The target was the gamma-butyrobetaine hydroxylase-like N-terminal domain-containing protein from Planctomycetia.

Target sequence: MDAPKSIEASRDDRELRITWNDGHQSAYGFKYLREQCQCAQCVDEITGELLLDPDSVPTDIQINDAKLVGNYALKIIWSNGHDTGLYTWIRLRELCHSSTGQQPPTGTDD

Starting nanobody, numbered sequentially along the chain: QVQLQESGGGLVQPGGSLRLSCAASGTIDSLLELGWYRQAPGKERELVASILDDIGTNYAESVEGRFTISRDNVKNTLYLQMNSLKPEDTAMYYCRDSLRGSWGQGTQVTVSS

Predicted structure:
């Protein structure tokens, strides 16, 4: 899946907004997006257990920076120091549920 | 965080050209998406062109084929080459870092005979 057409963030609304090449638009709340991180600090790579405590994610978390990784992903650097999170375009599109992009799955099996 | 400073605006006759520059400075790890916006008197601010890193550009329909956005990642500078200017292009032009929501102060472009 190719990189999107546009990526912007709203500090006031606390959401990341993506316009895709097919014209679809996604929005992801910052706290939600942080909770969906799949890096080894957040999810046990062997068992799939959620290691991240959702209550540890501030409701006012912000994105400090973001970088493209190859042609396939976005790396996000969060305001609380977490910087190991990689979000593929496929993953970001899957997290989008029509106009809101806000239907998170619950945690994986314990 | 990031400061954005536009330059290169001015008065030009229809059919003329201008090149706008936007210098970014401050504490910057990356500039993911940069864009030019404009606001004419009595109108809402609108996107003119944007560039995502070095992989893609997007243009408003009204300027496509006449304007070219580019960036120099060594100098952290965004450019807008504006050719075949029309009176309808008269506006205050703003540079934006869309990830951080930062705006420059703007540079005036006036196209008048």
């Amino acid at each position: 899946m190719d990189a999107p057409k546009s990526i912007e963030a709203s500090r006031d609304d606390r959401e990341l907004r993506i316009t895709w090449n097919d014209g679809h638009q996604s929005a992801y709340g910052f706290k939600y997006l942080r909770e969906q991180c799949q890096c080894a600090q957040c999810v046990d790579e062997i068992t799939g257990e959620l290691l991240l405590d959702p209550d540890s994610v501030p409701t006012d978390i912000q994105i400090n920076d973001a970088k493209l990784v190859g042609n396939y992903a976005l790396k996000i650097i969060w305001s609380n120091g977490h910087d190991t999170g990689l979000y593929t375009w496929i993953r970001l599109r899957e997290l989008c549920h029509s106009s809101t992009g806000q239907q998170p799955p619950t945690g994986t099996d314990d | 965080q990031v400061q954005l400073q536009e330059s290169g605006g001015g008065l030009v006759q229809p059919g003329g050209s201008l090149r706008l520059s936007c210098a970014a400075s401050g504490t910057i790890d990356s500039l993911l998406e940069l864009g030019w916006y404009r606001q004419a008197p009595g109108k809402e601010r609108e996107l003119v062109a944007s560039i995502l890193d070095d992989i893609g550009t997007n243009y408003a329909e009204s300027v496509e084929g006449r304007f070219t956005i580019s960036r120099d990642n060594v100098k952290n500078t965004l450019y807008l080459q504006m050719n075949s200017l029309k009176p309808e292009d008269t506006a205050m032009y703003y540079c934006r870092d869309s990830l951080r929501g930062s705006w420059g102060q703007g540079t005036q472009v006036t196209v008048s005979s």

Every structure described here, and every gain or loss in binding, was computed rather than measured.

The first design, N58I/R96K/S98Y/R100P, was predicted to bind much more weakly than the starting nanobody, which remained the baseline. Binder R96 and R100 in CDR3 had formed salt bridges with target E8 and D65, while binder S98 made a backbone hydrogen bond with target A9. The variant could not be placed reliably on the target. Proline removes a charge and constrains the backbone, so it may have disrupted this loop.

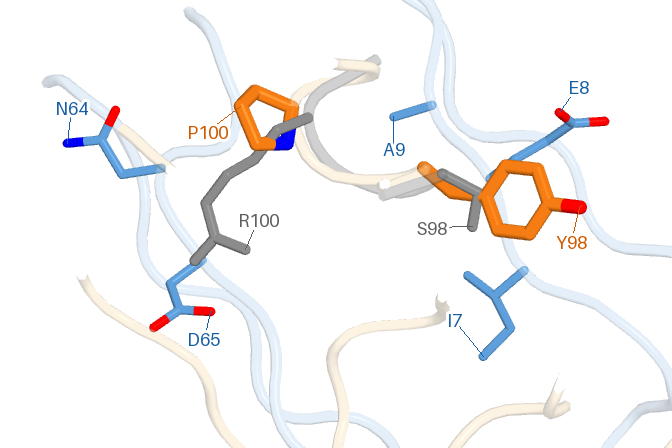
S98Y/R100P laid onto the earlier pose near target E8, A9 and D65, with old side chains gray, new ones orange and target residues blue. Here and below, any dashes link polar atoms that lie close in one sampled model; the description keeps to bonds found in a majority of the models.

With G56A/R96K, predicted affinity was higher, and this design became the baseline. In CDR2, G56 had made no steady contact, whereas the alanine methyl group packed against target K5. Binder N58 exchanged its packing on K5 for a hydrogen bond to that residue's backbone, and binder R100 gained one to the backbone of target N64. These gains apparently outweighed the loss of the salt bridge from binder position 96 to target E8.

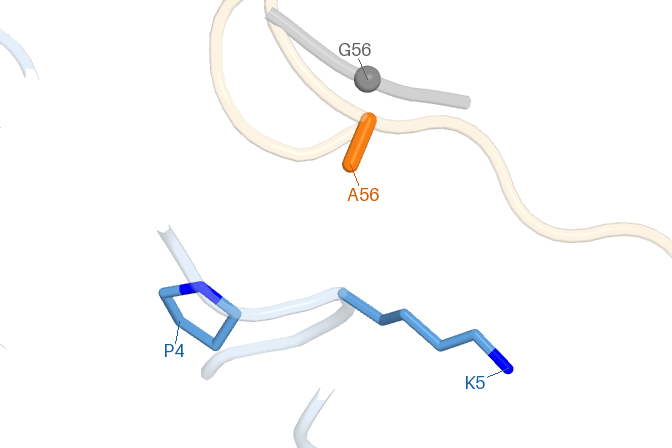
G56A beside target P4 and K5.

S30I/L99F was predicted to impair binding severely and was discarded. In CDR1, isoleucine kept a backbone hydrogen bond to target D65 and packed on K67, but lost serine's other bonds to D65 and A66. Binder F99 reached beyond leucine's contacts to target I7, E8, A9 and L16. It also took over the backbone bond to A9 from binder S98, suggesting that the ring had shifted CDR3. A wider set of contacts need not mean a better fit.

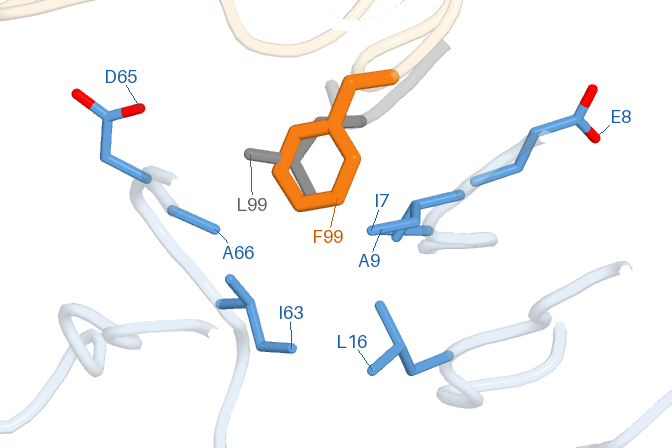
L99F among target I7, A9, L16, I63 and A66.

D29Y/L32R/E33K/L99V was predicted to be strongly deleterious, so the baseline stood. Binder L32 had rested on target I7, L68 and L74, and binder E33 had hydrogen-bonded to target S6 and the I7 backbone. No dependable binding arrangement emerged. Bringing a charged arginine to that hydrophobic patch was one plausible cost.

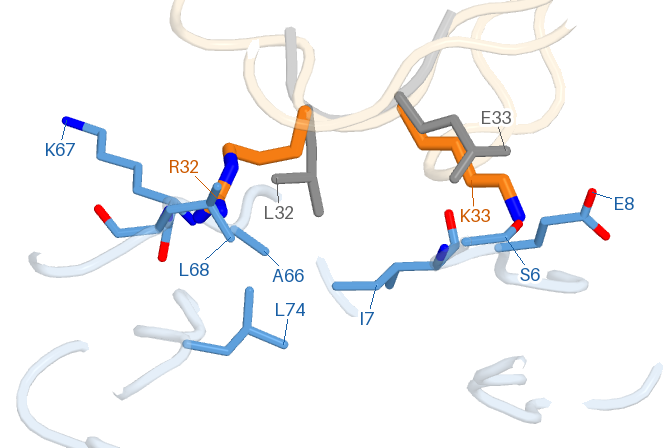
L32R/E33K superimposed on the earlier pose near target S6, I7, L68 and L74.

For D29Q/L52W/D53Y/S98N, predicted affinity was far lower, and none of the substitutions was kept. In CDR2, L52 had fitted against target P4 and I7, and D53 against target L68. Two neighboring aromatic rings may have been too bulky here, although the modelled complex was too uncertain to show this.

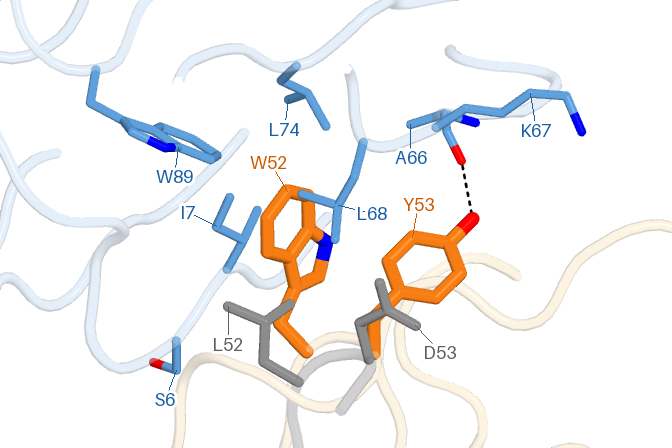
L52W/D53Y near target I7, L68 and L74.

S30D/L32F/L52Y/S98T was also predicted to bind much more weakly and was set aside, with its position on the target unresolved. Aspartate put a negative charge where binder S30 had hydrogen-bonded to the acidic target D65. Both binder leucines touching target I7 also became aromatic, so repulsion and crowding were both possible causes.

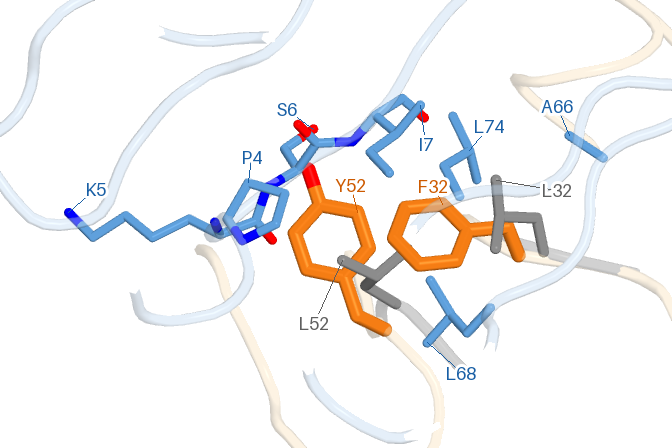
L52Y/L32F overlaid on the earlier pose near target P4, I7 and L68.

The L52F/S98T pair was predicted to impair binding greatly and was dropped. No credible placement was found, even though both changes looked mild. Phenylalanine is hydrophobic like leucine, but its flat ring may have suited target P4 and I7 poorly. Threonine added a branch next to the binder backbone that had bonded to target A9.

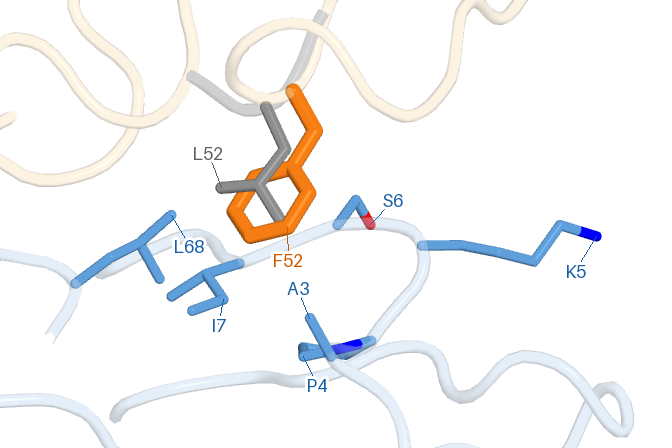
L52F near target P4, I7 and L68.

D29E/S98L was predicted to improve binding and became the baseline. Binder E29 gained a backbone hydrogen bond to target D65, though the two like charges remained close. Binder L98 preserved both the packing on target E8 and the backbone bond to A9, perhaps covering more of the glutamate's nonpolar stem than serine had. An unfavorable approach between binder E33 and target E8 also disappeared.

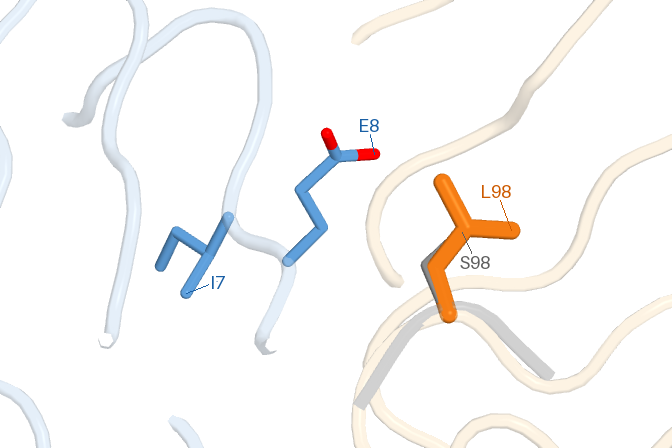
S98L beside target I7 and E8.

With S30H/L52F/D53V/A56I, predicted affinity was much lower, and the design was not retained. The substitutions enlarged binder S30, which had bonded to target D65 and A66, and binder L52 and A56, which had packed around target P4, K5 and I7. Crowding was a reasonable guess, but there was no trustworthy complex in which to check it.

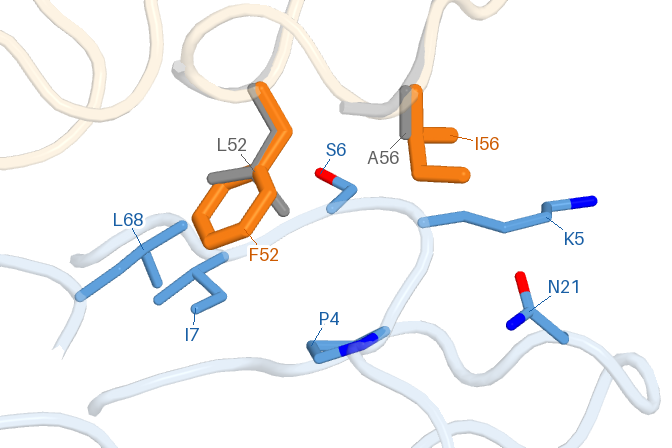
L52F/A56I laid onto the earlier pose near target P4, K5 and I7.

S30G/L31I/K96R/L99I was predicted to bind more tightly and was carried forward as the baseline. Restored to arginine, binder position 96 recovered its salt bridge with target E8, packed on that residue and hydrogen-bonded to the A9 backbone. Arginine's long side chain and branched polar tip suit such combined contacts. Binder I99 still touched target D65 and A66, but exchanged I63 for I7.

In CDR1, G30 gave up serine's hydrogen bonds for a backbone bond to target K67, possibly helped by glycine's flexibility. Binder E29 no longer crowded the charge of target D65, and I31, like the leucine before it, made no steady contact. The predicted gain belonged to the set as a whole.

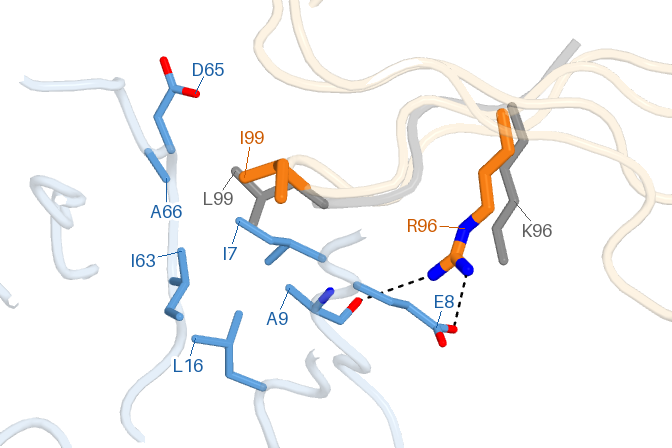
L99I/K96R near target I7, E8, A9, D65 and A66.

E33W/L52I was predicted to be highly deleterious and was rejected. Binder E33 had packed on target S6 and I7 and bonded to the I7 backbone. Tryptophan lost that bond and spread across target A66, K67, L68 and L74, bonding to the A66 backbone instead, while binder I52 let go of target P4. Binder G30, L32 and D53 each lost a contact with the target's A66 to L68 stretch, suggesting that the large ring had displaced its neighbors.

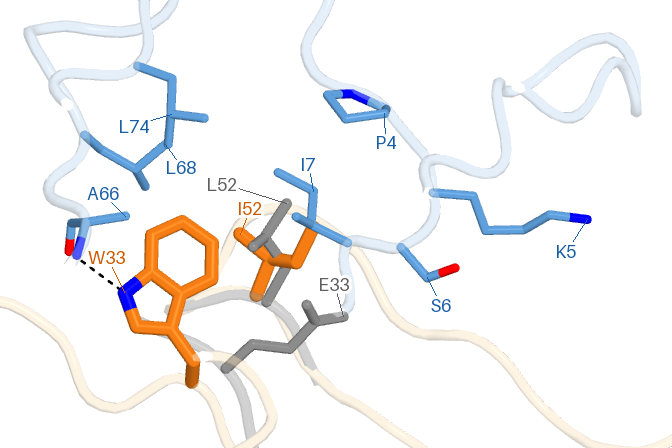
E33W/L52I among target S6, I7, A66, L68 and L74.

L52A/R100N was predicted to bind far more weakly, leaving the baseline unchanged. The variant had no well-defined position on the target. Alanine probably could not fill the space that binder L52 had occupied against target P4 and I7, and neutral asparagine could not replace the salt bridge from binder R100 to target D65.

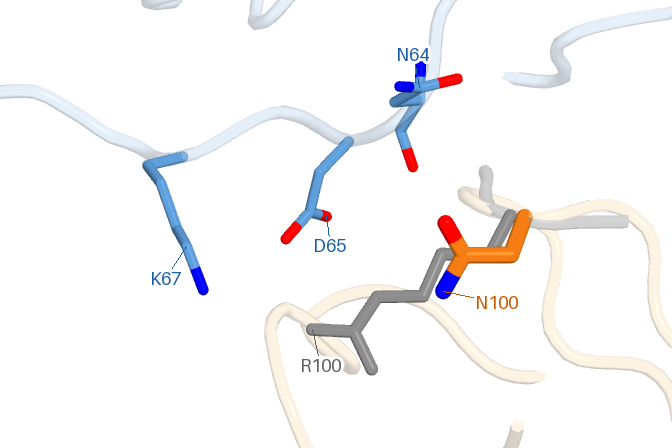
R100N superimposed on the earlier pose near target N64, D65 and K67.

For G30E/L52V/A56E/L98M, predicted affinity was again much lower, and the design was abandoned without a reliable model of its contacts. Glutamate at binder position 56 might have seemed a good partner for target K5. However, it replaced a small packing group, while the other new glutamate lay near the acidic target D65 and valine shortened the binder's reach toward P4 and I7.

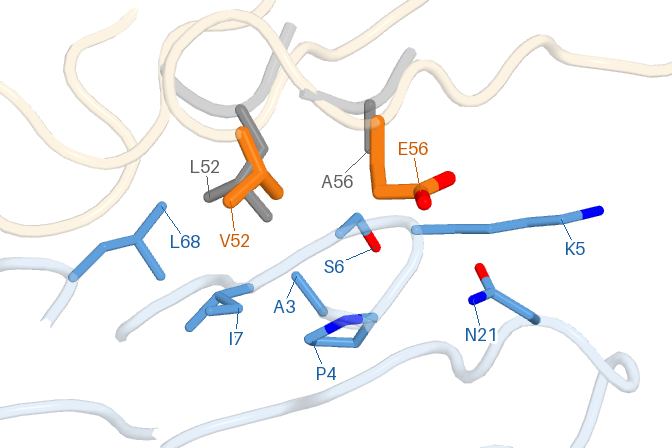
L52V/A56E near target P4, K5 and I7.

S50T/A56S/R96P/L98H was predicted to impair binding sharply and was not adopted. Binder S50 had only grazed target S6, whereas R96 and L98 had both engaged target E8 and A9. The new arrangement was uncertain, but proline could supply neither arginine's salt bridge nor its side-chain hydrogen bonds, making it a likely contributor.

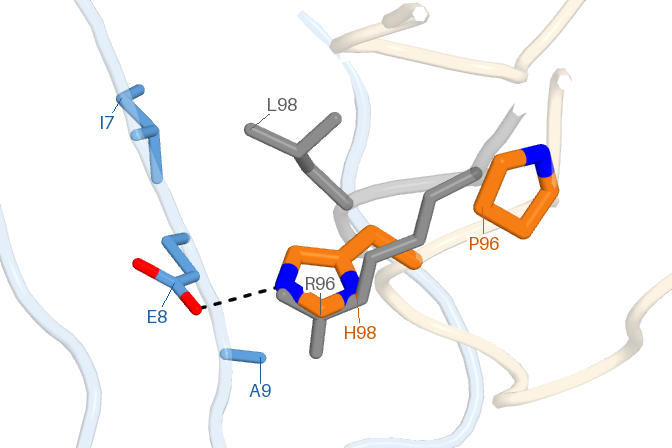
L98H/R96P near target I7, E8 and A9.

L52I/D53P/I55V/R100K was predicted to bind more weakly, and the baseline was kept. Binder K100 preserved the salt bridge with target D65, and V55 still packed on target L68. However, binder I52 traded target P4 for L68, P53 made only marginal contact with L68, and R96 lost its bond to the target A9 backbone. Keeping the charge pair was apparently not enough to offset these small losses.

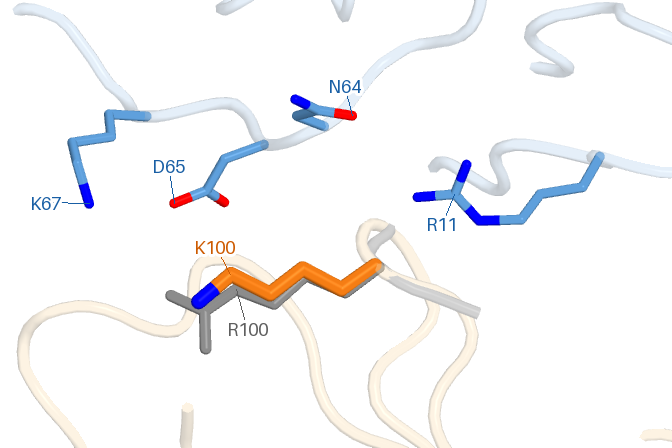
R100K near target N64, D65 and K67.

L52G/T57L was predicted to be strongly deleterious and was discarded, with no convincing complex obtained. Glycine removed the binder side chain that had covered target P4 and I7. A leucine at binder position 57, where threonine had only brushed target K5, evidently did not compensate.

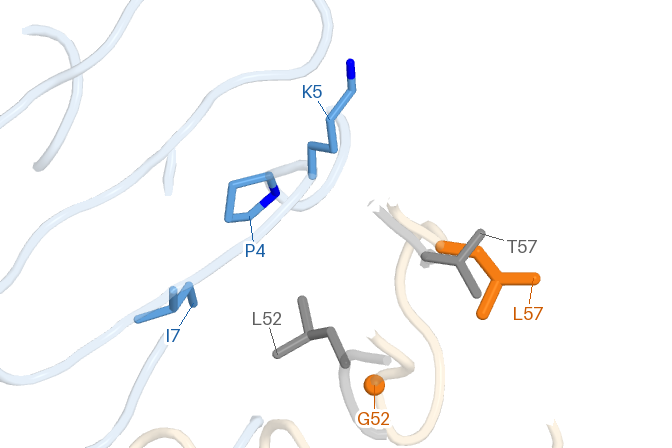
L52G/T57L near target P4, K5 and I7.

With G30A/L32F/L98F/R100S, predicted affinity was far lower, so the baseline held. Rings replaced the binder leucines that had packed on target A66, L68 and E8, serine removed the charge that had paired with target D65, and alanine restricted the backbone that had bonded to target K67. The model was too uncertain to separate these effects.

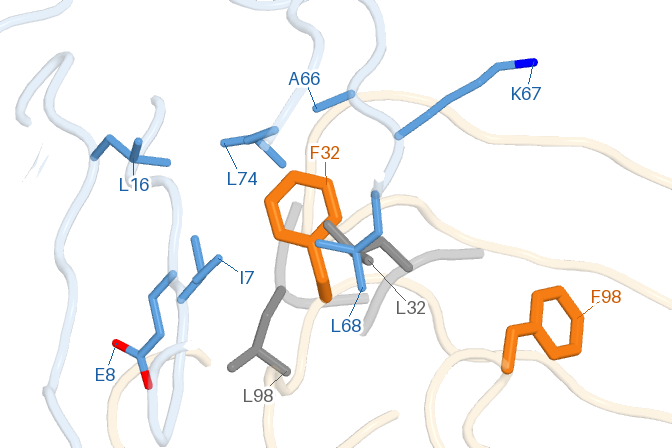
L32F/L98F near target I7, E8, A66 and L68.

The best design overall carried D29E/S30G/L31I/G56A/S98L/L99I, with R96 back as it began. It had a confidently modelled interface and was predicted to bind much more tightly than the starting nanobody.

Final sequence: QVQLQESGGGLVQPGGSLRLSCAASGTIEGILELGWYRQAPGKERELVASILDDIATNYAESVEGRFTISRDNVKNTLYLQMNSLKPEDTAMYYCRDLIRGSWGQGTQVTVSS

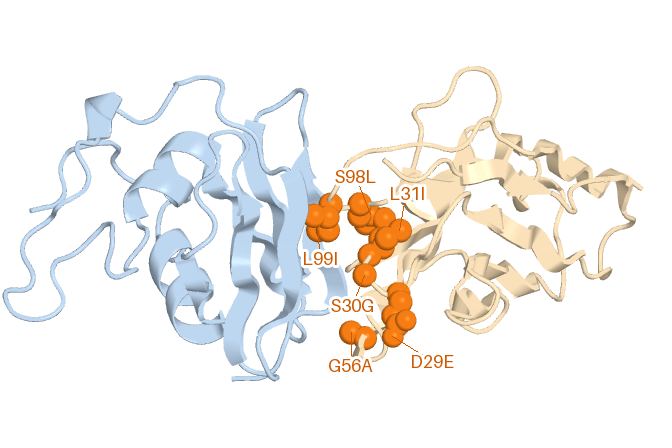
The whole final complex, with the target pale blue, the binder pale orange and side chains that differ from the start shown as orange spheres.

The predictions favored a binder that covered the target's K5 to A9 and N64 to L68 strands with aliphatic side chains and backbone hydrogen bonds. On the binder, that meant leucine at 32 against target A66 and L68, leucine at 52 against P4 and I7, leucine at 98 against E8, and isoleucine at 99 against I7, D65 and A66. Binder D53 and I55 added packing on target L68. Small residues suited binder positions 30 and 56, with glycine bonding to target K67 and alanine touching K5. Binder E33 bonded to the target I7 backbone, and arginines at 96 and 100 paired with target E8 and D65, although a design lacking the E8 salt bridge still improved in prediction.

The predictions disfavored aromatic rings at binder positions 32, 33, 52, 53, 98 and 99, bulky or acidic residues at 30 and 56, proline at 96 or 100, and loss of the positive charge at 100. Every design that replaced binder L52, whether with a larger, smaller or similar residue, had lower predicted affinity. Because all substitutions were made in combination, these preferences were inferences from recurring patterns rather than isolated effects.